Reshaping a minibinder against an Enterococcus CheW-like domain

The surface we are looking at belongs to a CheW-like domain-containing protein from Enterococcus. It takes in a loop rich in proline and other nonpolar residues, the neighbouring strands, and the end of the chain. A helical minibinder of 64 residues lies across it. Every structure and every effect on binding here comes from computation, and none has been measured.

Here is the target: MQMILFKMAQQYYLISADSVDEVIDAPSFTKVPLAPEWVEGLINLRGSVVTVIRLAKLIPIMEPAYEKNILIMKKQEETKGVLVEEVIEVLDITEDDIQLGNQETEHAVGVVTIGEKVASVIQIDHMIF

And here is the starting binder: NNSDDEISDEEAEEYLEIIEKMMEKDGKVDYDSAIRHAKWLARKVPATRKLYEKAVKRGEEAKQ

Each mutant carries one or more swaps in the binder and is compared with the template, the best design so far.

We begin with Trp40Glu, in the binder's second helix. The tryptophan rests against target Trp38, Thr51, Ile53 and Lys80, and hydrogen-bonds to the backbone of Ile128. With this swap, the binder's predicted hold loosens greatly, and no convincing complex emerges. A small, charged glutamate presumably cannot replace that broad ring, so we keep the starting design.

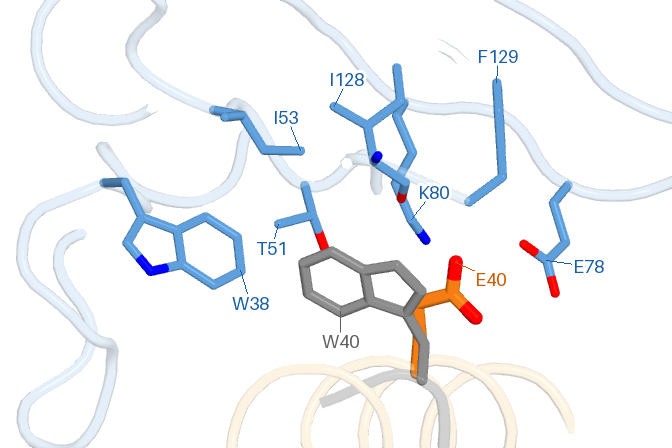
Trp40Glu near target Trp38, Thr51 and Ile53, with the old side chain gray, the new one orange and target residues blue. Here and below, any dashes link polar atoms that lie close in one sampled model; a bond that most other predictions lack is treated as absent in the text.

Next come Val45Asn, Thr48Tyr and Lys63Gln together. The valine touches target Pro36, while the other two have no regular partner. These changes increase the predicted affinity, and the mutant becomes the template. The asparagine only grazes target Pro36, but the tyrosine covers it and Leu34, and hydrogen-bonds to the Leu34 backbone. The glutamine makes no lasting contact. Better coverage of the loop may explain the gain, though we cannot credit any one swap.

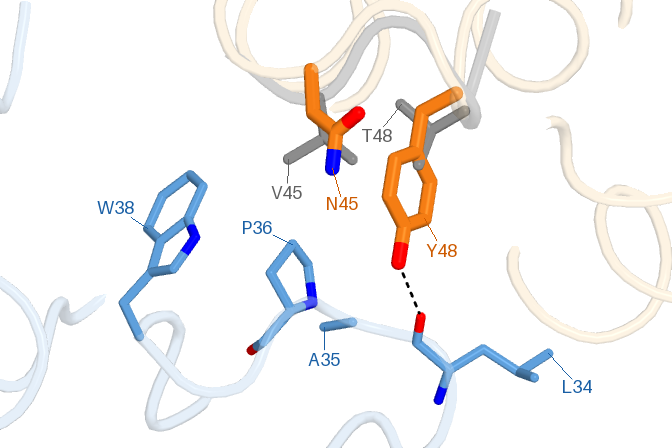
Thr48Tyr and Val45Asn beside target Leu34, Ala35, Pro36 and Trp38.

Now take Asp32Glu, at a second-helix position with no consistent target contact. Given this swap, we would expect improved binding, and it is carried forward. The glutamate finds no partner either, although binder Met22 now meets target Asn44, and binder Met23 meets target Ser48. Glutamate generally suits helices better than aspartate, but the contacts offer no direct explanation.

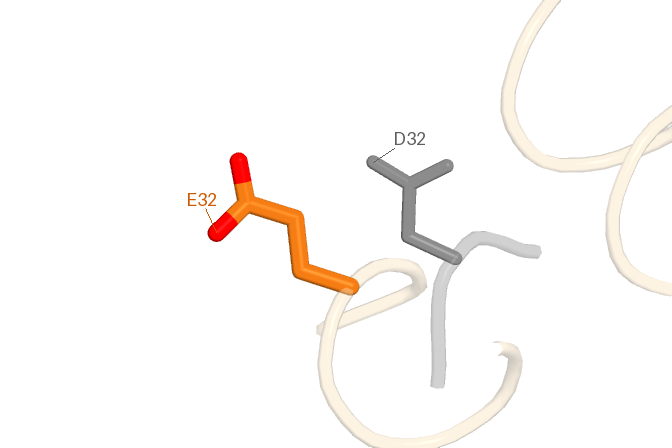
Asp32Glu, with no target residue close enough to be drawn.

His37Phe replaces a histidine that lies against target Leu42 and Thr51 and hydrogen-bonds to the latter. The modelled grip of this mutant loosens sharply, and the histidine stays. The binder can no longer be placed reliably. Phenylalanine keeps a flat ring but lacks the nitrogens, so the lost hydrogen bond is a likely cause.

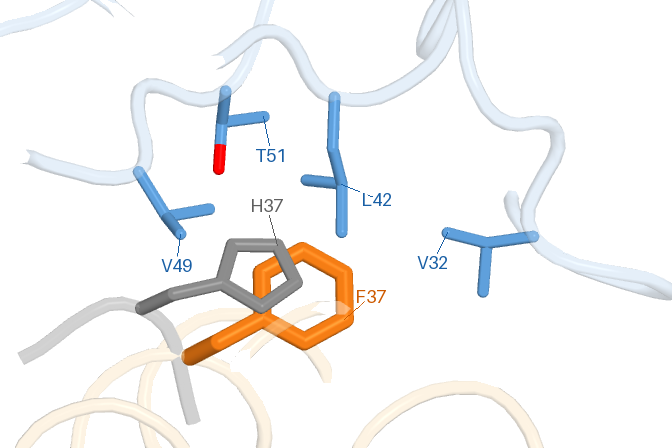
His37Phe among target Val32, Leu42, Val49 and Thr51.

One helical turn along, Leu41Arg changes a residue that touches target Pro36. What this does to predicted binding is reduce it severely, leaving no trustworthy arrangement of the two proteins. We keep the leucine. A long, charged side chain is probably hard to accommodate against this nonpolar loop.

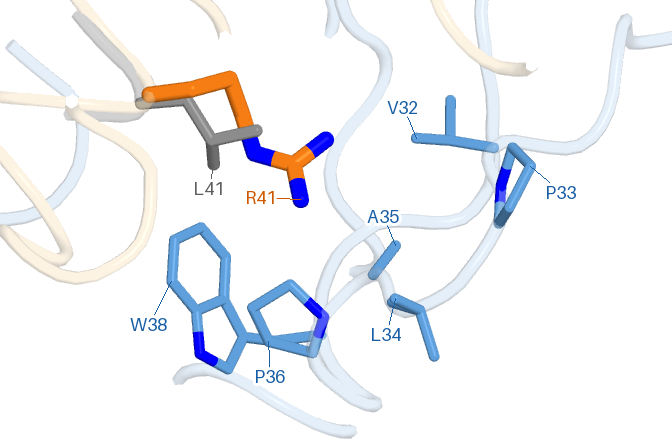
Leu41Arg beside target Leu34, Pro36 and Trp38.

The next mutant combines Met23Lys, Glu32Asp and Lys44Met. The methionine sits on target Ser48 and Val49, the glutamate has no partner, and the lysine brushes target Trp38, Met127, Ile128 and Phe129. With these swaps, the computed hold is about unchanged, and the template stands. Binder Lys23 hardly reaches target Val49, whereas binder Met44 settles against target Trp38, Ile128 and Phe129. Gains and losses may cancel, which could also hide any cost of returning to aspartate.

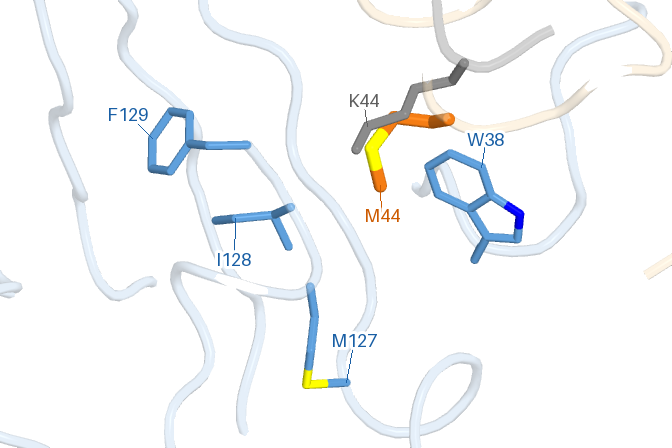
Lys44Met beside target Trp38, Met127, Ile128 and Phe129.

Consider Ile18Met, Ala34Leu and Leu41Lys. On the target, the isoleucine contacts Val32, the alanine skims Val49 and the leucine meets Pro36. Together the changes greatly decrease predicted affinity, and none is kept. There is no dependable complex to inspect. Positive charge at binder position 41 is again a suspect, but crowding from the other swaps could contribute.

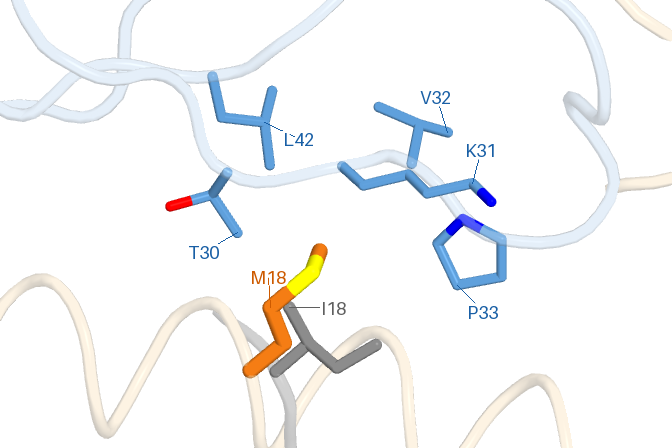
Ile18Met near target Thr30, Val32, Pro33 and Leu42.

With His37Leu we return to the histidine that touches target Leu42 and bonds to Thr51. Given leucine here, binding is expected to be much diminished, so the template is retained. The binder's placement is again uncertain. Neither an aromatic nor an aliphatic replacement serves, which suggests that this spot needs histidine's polar ring.

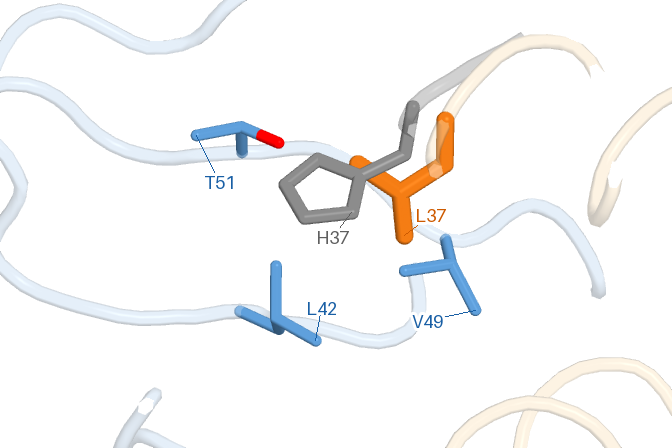
His37Leu beside target Leu42, Val49 and Thr51.

Lys44Val alters the lysine that lightly touches target Trp38 and the end of the target chain. This mutant's predicted grip loosens, and we set it aside. Valine rests against target Trp38 alone. It may be too short to reach the chain end as lysine and methionine do, and branching close to the backbone tends to suit helices poorly.

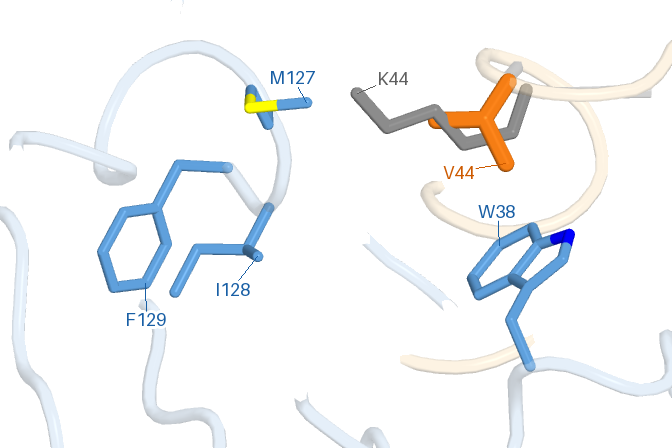
Lys44Val near target Trp38, Met127, Ile128 and Phe129.

Now we have Ile18Lys, Asp30Thr and Leu41Val. The isoleucine and leucine lie on target Val32 and Pro36 respectively, and the aspartate hydrogen-bonds to target Ser48. Relative to the template, the effect on computed binding is a large reduction, and the swaps are dropped. No clear binding geometry remains. Two nonpolar contacts and a hydrogen bond are at stake, and we cannot say which matters most.

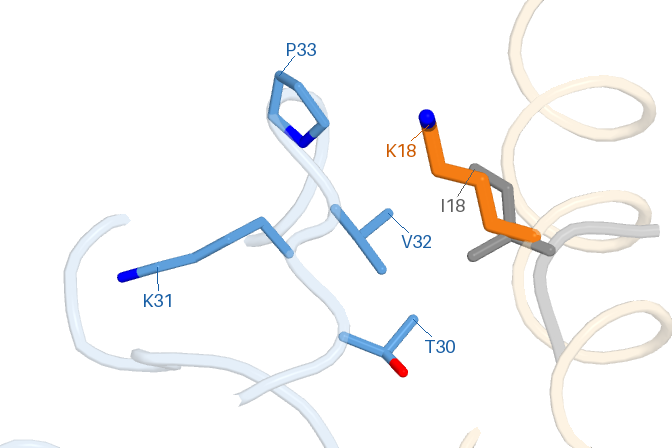
Ile18Lys beside target Thr30, Lys31, Val32 and Pro33.

Ile18Tyr changes only that first-helix isoleucine, the one on target Val32. With this swap, the modelled hold loosens, and isoleucine stays. Yet the tyrosine touches target Thr30, Val32 and Leu42, and hydrogen-bonds to the Thr30 backbone. Meanwhile binder Met22 loses target Thr30 and Asn44, so the larger ring may gain its contacts by disturbing the surrounding fit.

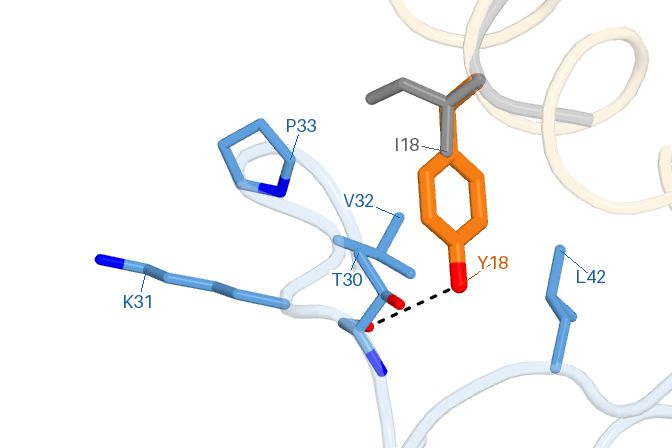
Ile18Tyr among target Thr30, Val32, Pro33 and Leu42.

In the same helix, Glu14Leu replaces a glutamate that just reaches target Leu34. The change steeply decreases predicted affinity and is not adopted. The leucine does nestle against target Leu34, but across the interface binder Arg43 loses its salt bridge to target Glu78. That loss may matter, since the local contact does not explain the result.

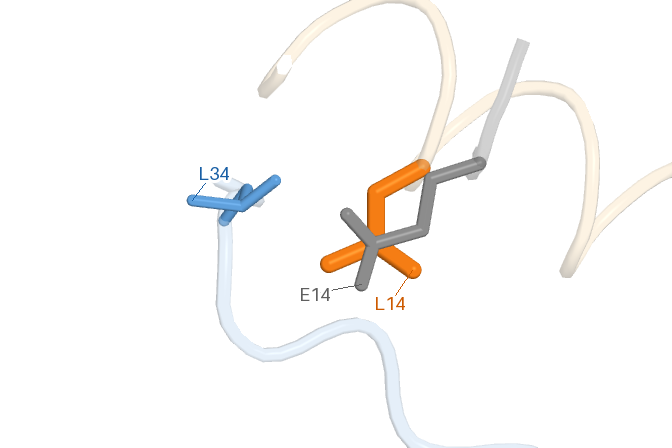
Glu14Leu next to target Leu34.

Glu11Val concerns another glutamate, one that leans on target Leu34. Given valine, we would expect greatly diminished binding, and the template holds. Valine keeps that contact. Elsewhere, binder Met22 and Met23 lose some partners, while the second helix gains hydrogen bonds to the target backbone. These mixed shifts do not account for so large a drop.

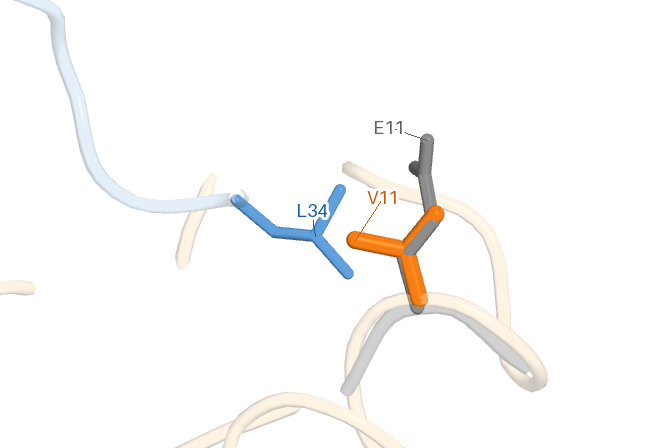
Glu11Val next to target Leu34, with the old binder laid onto the new pose.

Lys44Tyr revisits the lysine at the edge of target Trp38, Met127, Ile128 and Phe129. The computed grip of this mutant loosens drastically, with no credible bound arrangement, so lysine remains. Taken with methionine and valine, this suggests that the position prefers a long, flexible side chain to a branched one or a bulky ring.

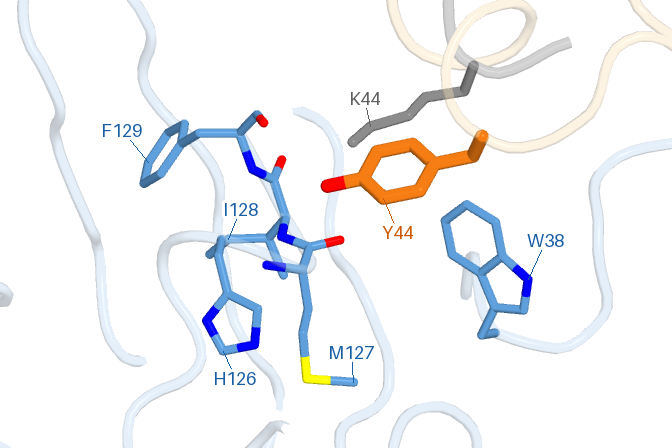
Lys44Tyr near target Trp38, His126, Met127, Ile128 and Phe129.

Met22Pro falls in the loop after the binder's first helix, where methionine contacts target Thr30, Leu42, Ile43 and Asn44. What it does to predicted binding is improve it greatly, giving us a new template. The proline only brushes target Thr30, Leu42 and Val49, and several nearby contacts disappear. However, binder Ile19 gains target Val32, binder Leu41 gains target Trp38, and binder Arg43 hydrogen-bonds to the backbone of target Phe129. Proline restricts the backbone, so it may shape the loop in a way that seats both helices better.

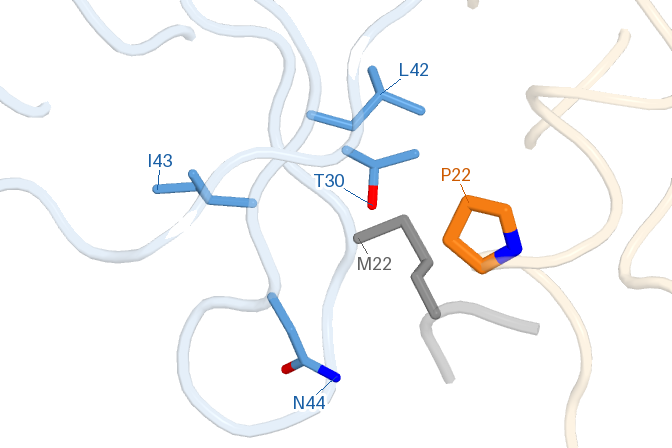
Met22Pro beside target Thr30, Leu42, Ile43 and Asn44.

Now combine Glu11Ala, Ile18Ala and Arg43Leu. The glutamate touches target Leu34, the isoleucine touches target Val32, and the arginine pairs with target Glu78 and bonds to the Phe129 backbone. With these swaps, the predicted hold loosens, and we keep the template. The alanines scarcely reach the target, and the leucine has no stable contact. Thinner packing and lost polar bonds could both contribute.

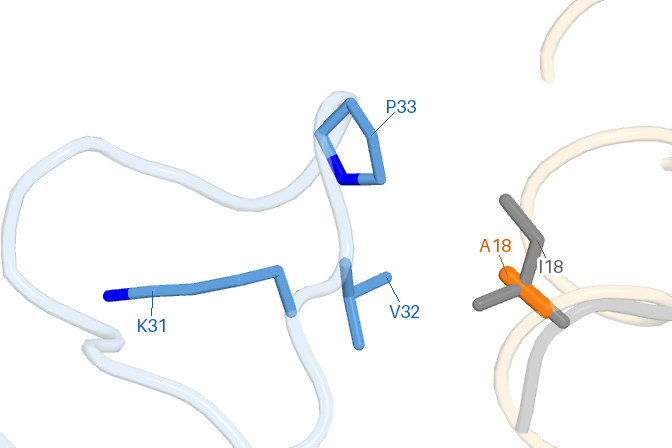
Ile18Ala near target Lys31, Val32 and Pro33.

The best design overall therefore carries Met22Pro, Asp32Glu, Val45Asn, Thr48Tyr and Lys63Gln. Its interface is modelled with confidence, and it is predicted to bind far better than the starting binder.

Here is its sequence: NNSDDEISDEEAEEYLEIIEKPMEKDGKVDYESAIRHAKWLARKNPAYRKLYEKAVKRGEEAQQ

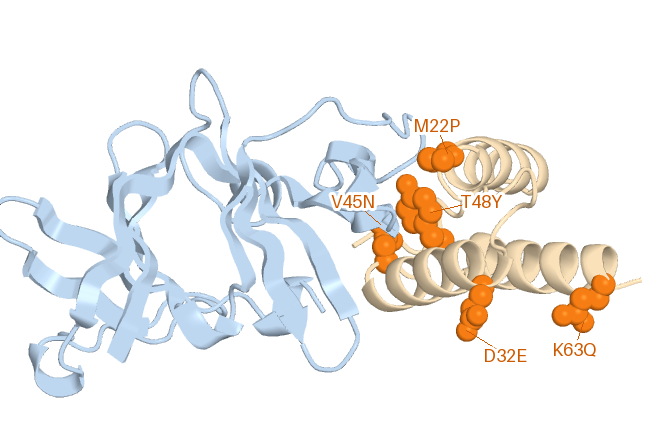
The whole final complex, with the target pale blue, the binder pale orange and side chains that differ from the start as orange spheres.

So what does this target want? In the binder's second helix, the predictions favor tryptophan at 40 against target Trp38 and Ile53, a hydrogen-bonding histidine at 37 facing target Thr51, and nonpolar leucine at 41 on target Pro36. Position 44 seems to need length and flexibility. The favored design also pairs binder Arg43 with target Glu78 and covers the target's nonpolar loop with binder Tyr15, Ile18, Ile19 and Tyr48, although of these only Ile18 is tested alone.

The predictions further favor proline at binder position 22 and glutamate at 11, 14 and 32. They argue against charge at 40 or 41, purely nonpolar replacements at 11, 14 or 37, tyrosine at 18 or 44, and valine at 44. Above all, they favor the fit of the whole binder over extra contacts made by any single side chain.